Substitutions in a nanobody against a bacterial DUF4148 domain-containing protein

Target sequence: MKSTTYSLTRKTLILAGLIAATLGAVTAEAGPGRYRFNQDNAPGWTLMAPAERSEFQTKMRSAKTYGDCKATQAEHHMAMEARAKEKGVTLLAPRNNACDQMKARGFIK

Starting nanobody, numbered sequentially along the chain: QVQLVESGGGLVQPGRSLRLSCAASGYTLSKSSTAWYRQAPGKQRELVASIFLSGSTSYADSVKGRFTISRDNGKNTVYLQMNSLKPEDTAVYYCNVYPRPYWGQGTQVTVSS

Predicted structure:
Amino acid sequence: MKSTTYSLTRKTLILAGLIAATLGAVTAEAGPGRYRFNQDNAPGWTLMAPAERSEFQTKMRSAKTYGDCKATQAEHHMAMEARAKEKGVTLLAPRNNACDQMKARGFIK
Amino acid sequence: QVQLVESGGGLVQPGRSLRLSCAASGYTLSKSSTAWYRQAPGKQRELVASIFLSGSTSYADSVKGRFTISRDNGKNTVYLQMNSLKPEDTAVYYCNVYPRPYWGQGTQVTVSS
């Protein structure tokens, strides 16, 4: 008799382990640091001078809620669209939404 | 043409209060988030208080509990009520309309014995 219990138990334990791991609570850990802004998550990052990047980061971090973050992001996006048009360049969408990531990581509610 | 005019600064003793005003012309303040910044001599400009489109507010840790930002849409004016003033609050205070940005000329606040 093949160790059917052994093989099924191993496969079942592996599947149950994977299922338990996949069913485990996914909690966003709030790290001690700050959310990092860059060209992948900030509209018009390359169109901003360093001082403007500092002001943008300060303003985004001052938002306490997802709604205020999204509103600030939208205000910034509109300004960067106007700047891109003035400079004759296309404003590319960021790869990541900073407000979504900040909420998922526990920086805002 | 957009103008932001700050007023209400002055020389006061520690522990006293001041109310700063930022009156806007040529722009409706309720259409953008607005903030107060300050700059002390030899220091970088720092964010003091923000009022968002939603009406919610945010403050720097150094002023939380002492300063209150508010907006009067009927007067197209944003205020900063500054209570329990300390010498370290000495600075030029600017209002700002994000993210254009529009800045006022600033108003001096001096807290000294």
């Amino acid at each position: 008799m093949k160790s059917t219990t052994y093989s099924l138990t191993r496969k079942t334990l592996i599947l149950a382990g994977l299922i338990a791991a996949t069913l485990g609570a996914v909690t966003a850990e709030a790290g001690p640091g700050r959310y990092r802004f860059n060209q992948d998550n900030a509209p018009g990052w390359t169109l901003m001078a360093p001082a403007e990047r500092s002001e943008f980061q300060t303003k985004m971090r001052s938002a306490k809620t997802y709604g205020d973050c999204k509103a600030t992001q939208a205000e910034h996006h509109m300004a960067m669209e106007a700047r891109a048009k003035e400079k004759g360049v296309t404003l590319l969408a960021p790869r990541n939404n900073a407000c979504d990531q900040m909420k998922a990581r526990g920086f805002i509610k | 043409q957009v103008q932001l005019v700050e007023s209400g600064g002055g020389l006061v003793q520690p522990g006293r209060s001041l109310r700063l005003s930022c009156a806007a012309s040529g722009y409706t303040l309720s259409k953008s988030s607005t903030a107060w910044y300050r700059q002390a001599p030899g220091k970088q400009r720092e964010l003091v208080a923000s009022i968002f489109l939603s009406g919610s507010t945010s403050y720097a840790d150094s002023v939380k509990g002492r300063f209150t930002i508010s907006r009067d849409n009927g007067k197209n004016t944003v205020y900063l009520q500054m209570n329990s003033l300390k010498p370290e609050d000495t600075a030029v205070y600017y209002c700002n309309v994000y993210p254009r940005p529009y800045w006022g000329q600033g108003t001096q606040v001096t807290v000294s014995s």

All structures and binding changes here are computed predictions, not laboratory measurements.

1. The starting nanobody is the first template, meaning the best design so far. In its CDR2 loop, F52 rests against target S62, A63 and D68, and S54 hydrogen-bonds to D68. After F52A+S54G, is it predicted to attach better?

Result: No, far less well, and it cannot be placed reliably on the target. Losing both a ring and a hydroxyl probably leaves CDR2 little grip.

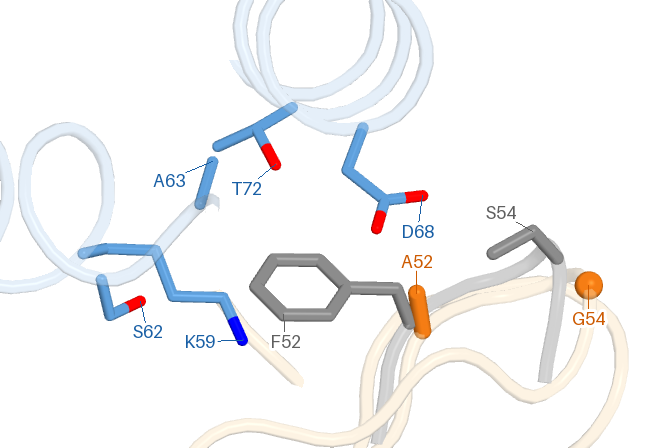
F52A+S54G overlaid on the template's pose near target S62, A63 and D68, with old side chains gray, new ones orange and target residues blue. Only one of the repeated predictions is pictured each time, with dashes for its possible hydrogen bonds; the description keeps to bonds found in a majority of the models.

2. Binder L53 lies against target E75, and binder S56 hydrogen-bonds to target D68. Would L53K+S56R give a stronger or weaker predicted binder?

Result: Much weaker, with no dependable placement. Positive charges might seem to suit these acidic partners, but the long side chains may not fit.

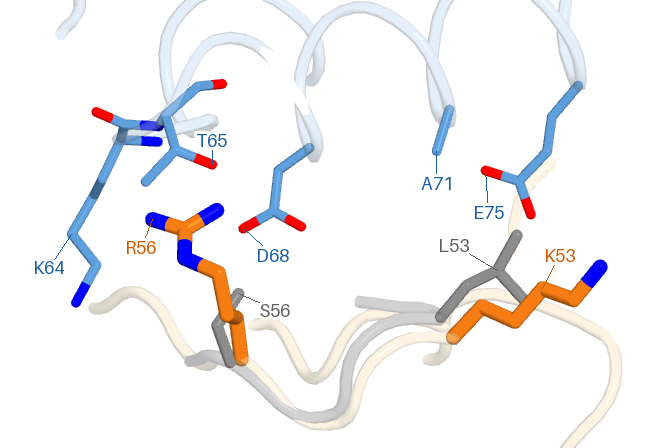
L53K+S56R overlaid on the template's pose near target D68 and E75.

3. Binder S32, in CDR1, grazes target E75, while binder F52 covers target S62, A63 and D68. Is S32N+F52L good or bad for predicted binding?

Result: Very bad, and the docking becomes uncertain. Leucine may be a poor replacement for a flat ring, though N32 could share the blame.

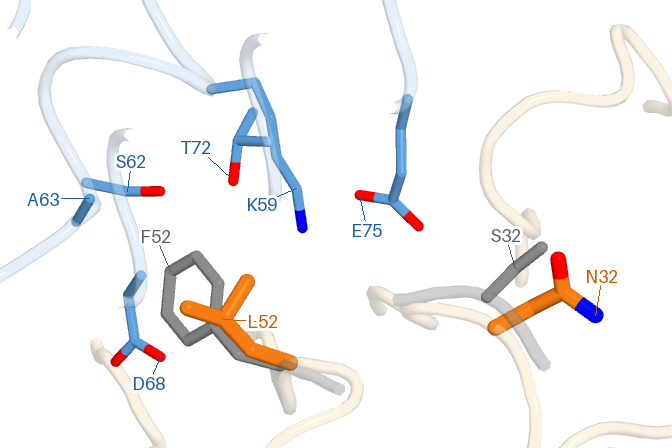
S32N+F52L overlaid on the template's pose near target S62, A63, D68 and E75.

4. In CDR3, binder Y98 contacts target K59 and T72 and hydrogen-bonds to H76, while binder P99 meets target E75, H76 and A79. What does Y98G+P99F do to the modelled strength of the complex?

Result: It strengthens it greatly, and this becomes the template. The G98 backbone hydrogen-bonds to target K59, and F99 nestles among target F56, K59, T72, E75 and H76. Removing the tyrosine plausibly makes room for the neighboring ring, so the two may work together.

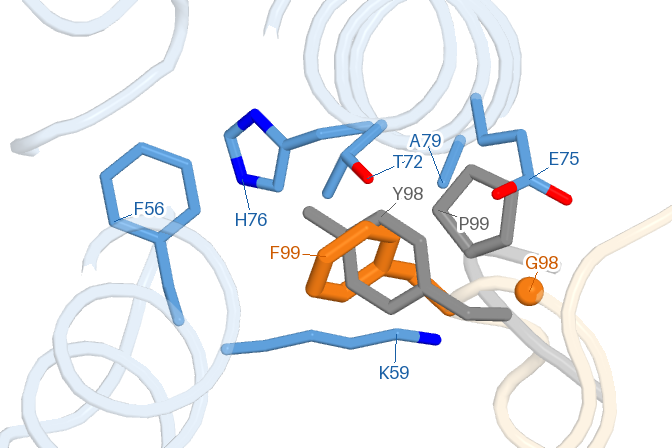
Y98G+P99F near target F56, K59 and H76, with the old binder overlaid on the new pose.

5. Binder F52 still lies on target S62, A63 and D68, and the G98 backbone bonds to target K59. Is F52L+G98Y likely to hurt the interaction?

Result: Yes, the predicted loss is large, and no convincing complex emerges. Tyrosine may crowd binder F99, and CDR2 again loses its ring.

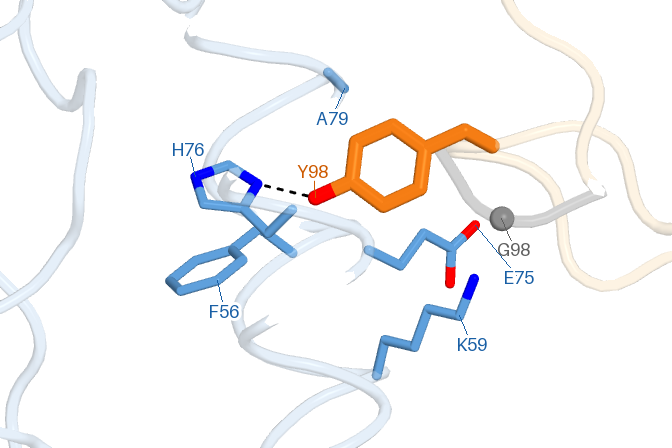
G98Y near target F56, K59 and H76.

6. Binder S33 hydrogen-bonds to target K59 and E75, and binder S50 brushes target S62. After S33D+S50E, is the nanobody expected to attach better?

Result: No, far less well, and its position is unresolved. Acids could pair with target K59, but repulsion from E75 or the cost of burying charge may outweigh that.

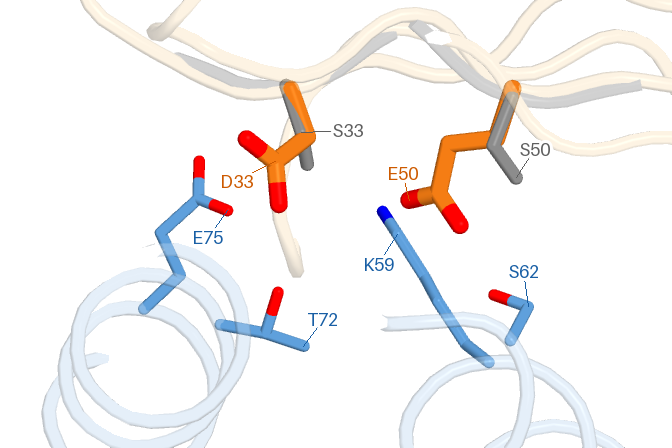
S33D+S50E overlaid on the template's pose near target K59, S62 and E75.

7. Binder F52 contacts target S62, A63 and D68, whereas Y102 in CDR3 has no lasting target contact. Would F52Y+Y102K give a stronger or weaker predicted binder?

Result: Stronger, and both substitutions enter the template. Y52 keeps the ring contacts and adds hydrogen bonds to the backbone of target K59 and A63. Binder Y37 gains a bond to K59, while binder S33 and S56 lose theirs to K59 and D68. Since K102 also makes no lasting contact, the new hydroxyl is the likelier cause, though it is not tested alone.

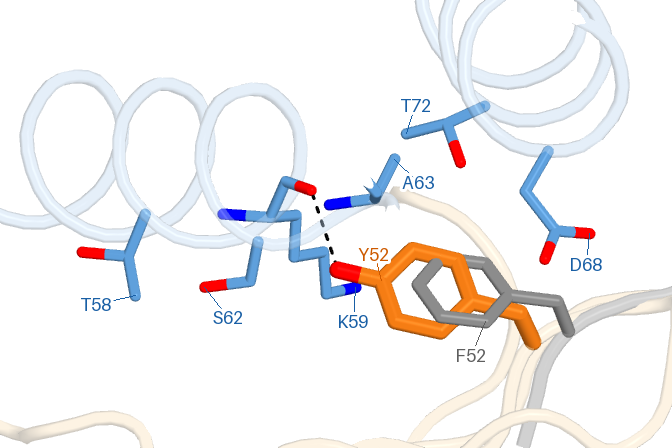
F52Y near target K59, S62, A63 and D68.

8. Binder S54 holds target D68 through side-chain and backbone hydrogen bonds, and binder F99 sits among target F56, K59, T72, E75 and H76. Is S54K+F99Y good or bad for predicted binding?

Result: Very bad, with no trustworthy docking. Lysine gives up serine's short reach to D68, and the site around F99 may lack room for a hydroxyl.

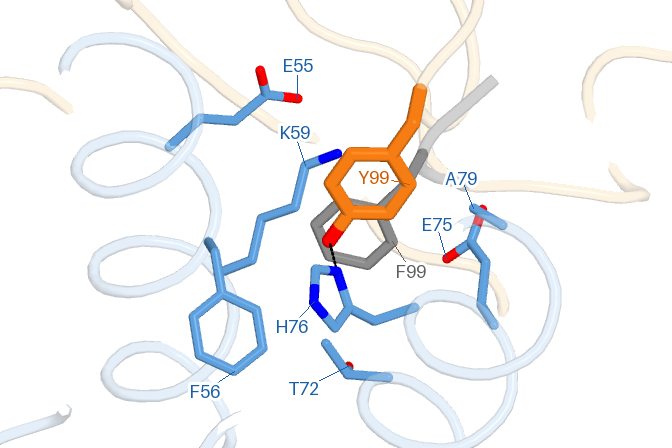
F99Y near target F56, K59, T72 and H76.

9. Binder S32 only skims target E75, and the backbone of binder T57, in CDR2, bonds to target K64. What does S32Y+T57Y do to the modelled strength of the complex?

Result: It weakens it sharply, leaving the arrangement uncertain. The old contacts do not explain this, although large rings could disturb either loop.

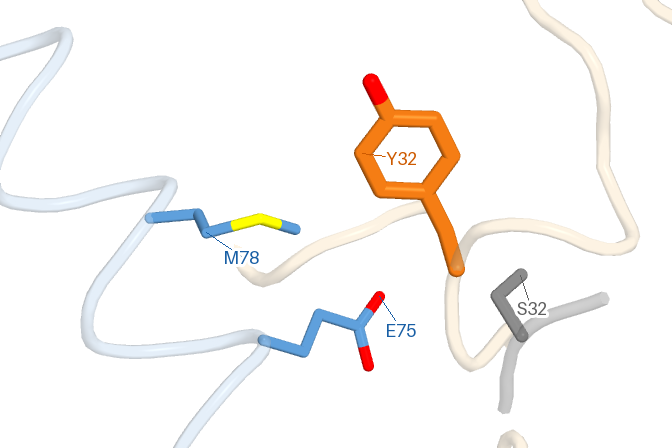
S32Y near target E75 and M78.

10. Binder G98 bonds to target K59, and binder F99 occupies the site between target F56 and H76. Is G98Y+F99P likely to hurt the interaction?

Result: Yes, severely, according to the prediction, which finds no reliable fit. Restoring the starting pair undoes trial 4 and supports its importance without separating the two positions.

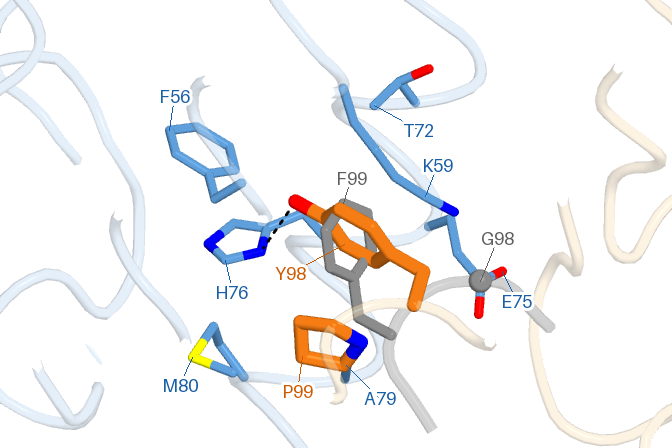
G98Y+F99P near target F56, K59, H76 and A79.

11. Binder S33 bonds to target E75 through its side chain and backbone, and binder F99 lies against E75 and its neighbors. After S33R+F99S, is the nanobody predicted to attach better?

Result: No, much less well, with no credible placement. Serine probably leaves the ring's site empty, and arginine may be repelled by target K59.

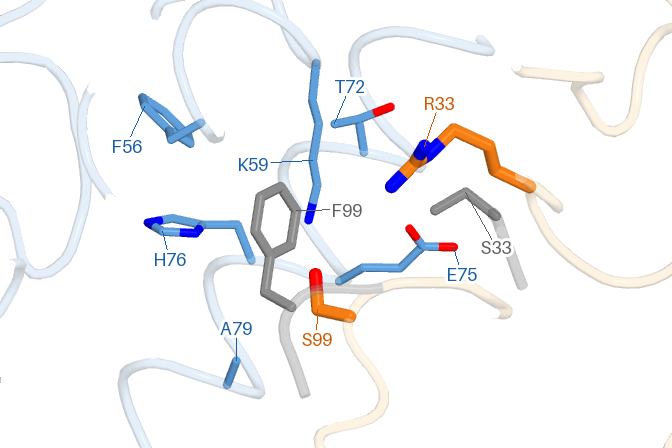
S33R+F99S near target F56, K59 and E75.

12. Binder S32 makes slight contact with target E75, as binder S56 does with target K64 and D68. Would S32N+S56L give a stronger or weaker predicted binder?

Result: Much weaker, and the docking is doubtful. Such light contacts offer no clear explanation, but they evidently do not guarantee that a position can change freely.

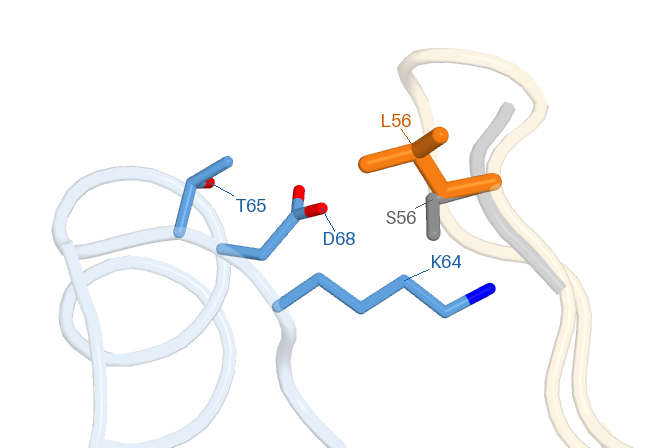
S56L overlaid on the template's pose near target K64, T65 and D68.

13. Binder S54 bonds to target D68, and binder F99 fills the site lined by target F56, T72 and H76. Is S54R+F99L good or bad for predicted binding?

Result: Very bad, and the complex is poorly defined. Arginine may be too long for position 54, and leucine's hydrophobicity may not replace phenylalanine's shape.

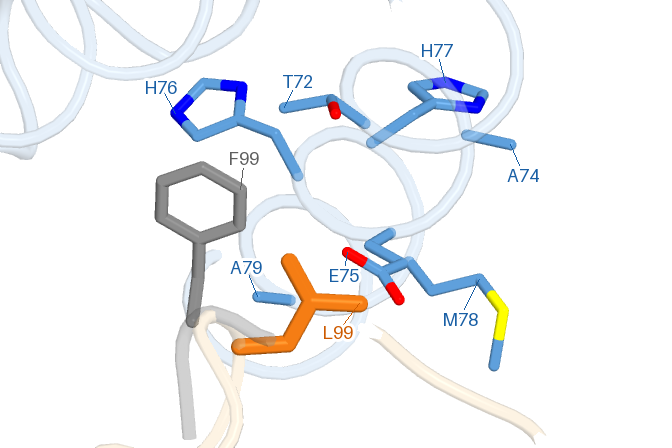
F99L overlaid on the template's pose near target T72, E75 and H76.

14. Binder S54 hydrogen-bonds to target D68, which binder S56 brushes along with target K64. What does S54Q+S56N do to the modelled strength of the complex?

Result: It weakens it greatly, with no dependable orientation. Both amides can form hydrogen bonds, so this turn of CDR2 probably needs serine's compact geometry as well as its polarity.

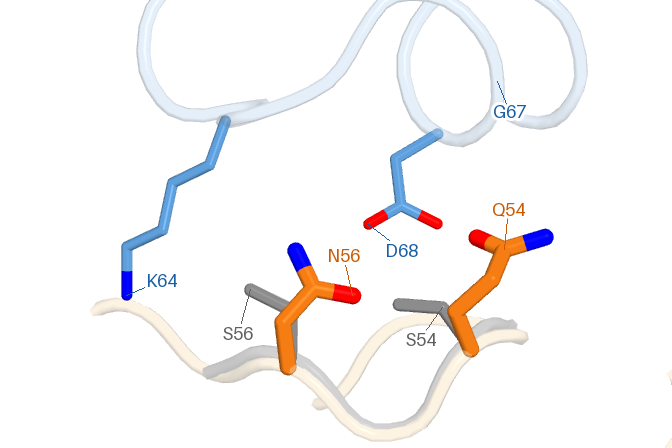
S54Q+S56N overlaid on the template's pose near target K64, G67 and D68.

15. Binder Y52 bonds to the backbone of target K59 and A63, and the G98 backbone also bonds to K59. Is Y52F+G98Y likely to hurt the interaction?

Result: Yes, the predicted drop is large, and the nanobody shifts. F52 touches target A63 and D68 without those hydrogen bonds, while Y98 contacts target K59 and E75 and bonds to H76. In the framework, binder Y37 loses its bond to K59, and binder R45 its salt bridge to target E55. The new contacts apparently fail to compensate.

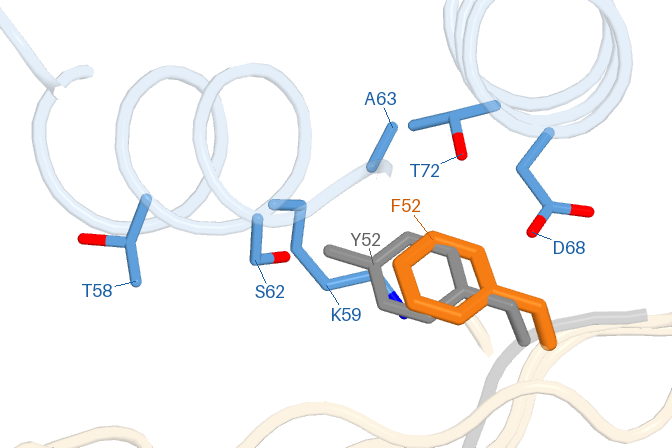
Y52F near target K59, A63 and D68.

16. Binder S32 grazes target E75, and binder S33 bonds to it through side chain and backbone. After S32G+S33I, is the nanobody expected to attach better?

Result: Yes, it attaches better in the model and becomes the template. G32 still grazes E75, and I33 keeps the backbone bond while leaning on target K59. Binder Y27 and Y37 gain bonds to target E75 and E55 respectively, although the R45 salt bridge disappears. Isoleucine may suit the hydrocarbon stem of K59, and glycine may let CDR1 adjust.

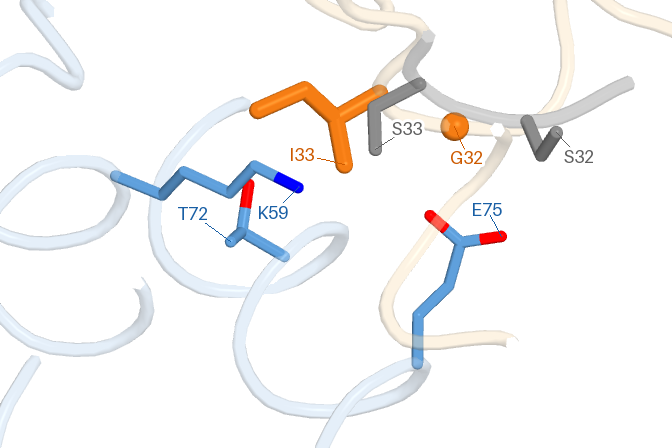
S32G+S33I near target K59, T72 and E75.

17. Binder S50 lightly contacts target K59, while binder Y52 bonds to the backbone of target K59 and A63 and covers S62 and D68. Would S50G+Y52K give a stronger or weaker predicted binder?

Result: Much weaker, with no reliable docking. Lysine lacks the ring and probably brings an unwelcome positive charge close to target K59.

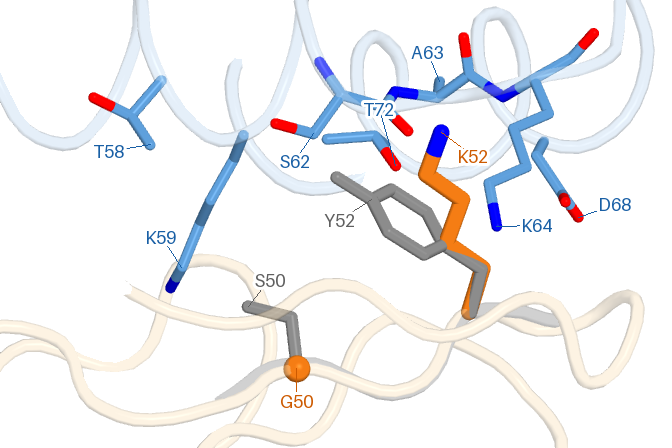
S50G+Y52K overlaid on the template's pose near target K59, S62, A63 and D68.

18. Binder S50 sits just within reach of target K59, and binder Y52 still spans target K59, S62, A63 and D68. Is S50Y+Y52H good or bad for predicted binding?

Result: Very bad. Y50 rests on target T58 and S62, and H52 bonds to S62 while touching A63 and D68. The shorter histidine loses tyrosine's bonds to the target backbone, which may explain the decline, though Y50 could contribute.

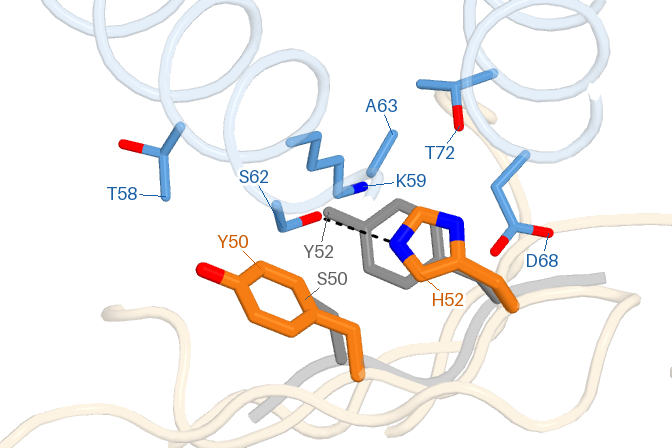
S50Y+Y52H near target T58, S62, A63 and D68.

The best design comes from trial 16 and carries S32G+S33I+F52Y+Y98G+P99F+Y102K. It is predicted to bind far better than the start, with a confidently modelled interface.

Final sequence: QVQLVESGGGLVQPGRSLRLSCAASGYTLSKGITAWYRQAPGKQRELVASIYLSGSTSYADSVKGRFTISRDNGKNTVYLQMNSLKPEDTAVYYCNVGFRPKWGQGTQVTVSS

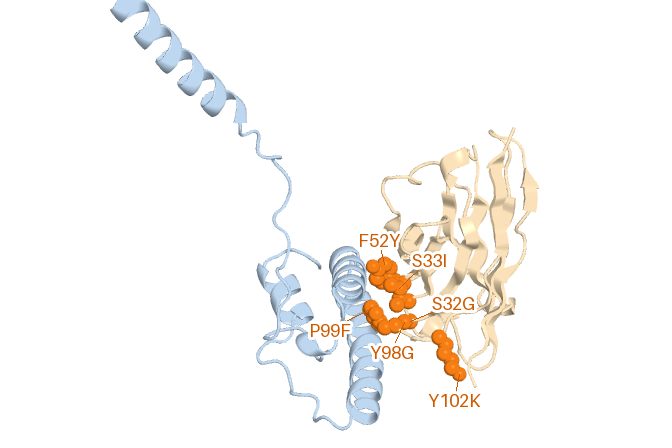
The final complex, with the target pale blue, the binder pale orange and side chains that differ from the start as orange spheres.

The predictions favor a binder that surrounds target K59 with uncharged groups: isoleucine at 33, tyrosines at 37 and 52, and the backbone of glycine 98. They favor phenylalanine at 99, between target F56, T72 and H76, and a tyrosine at 52 that covers target S62, A63 and D68 while bonding to the target backbone. Target D68 suits a small hydrogen-bonding serine at 54, and target E75 pairs with binder Y27 and the backbone at 33. Binder L47, L53 and the T57 backbone add support at target T58, A71 and K64 respectively.

The predictions disfavor new charges at the interface, even beside opposite ones, as well as larger side chains at 32, 50, 54, 56 and 98 and replacements for Y52 or F99. Because every trial pairs substitutions, these single-position preferences remain inferences.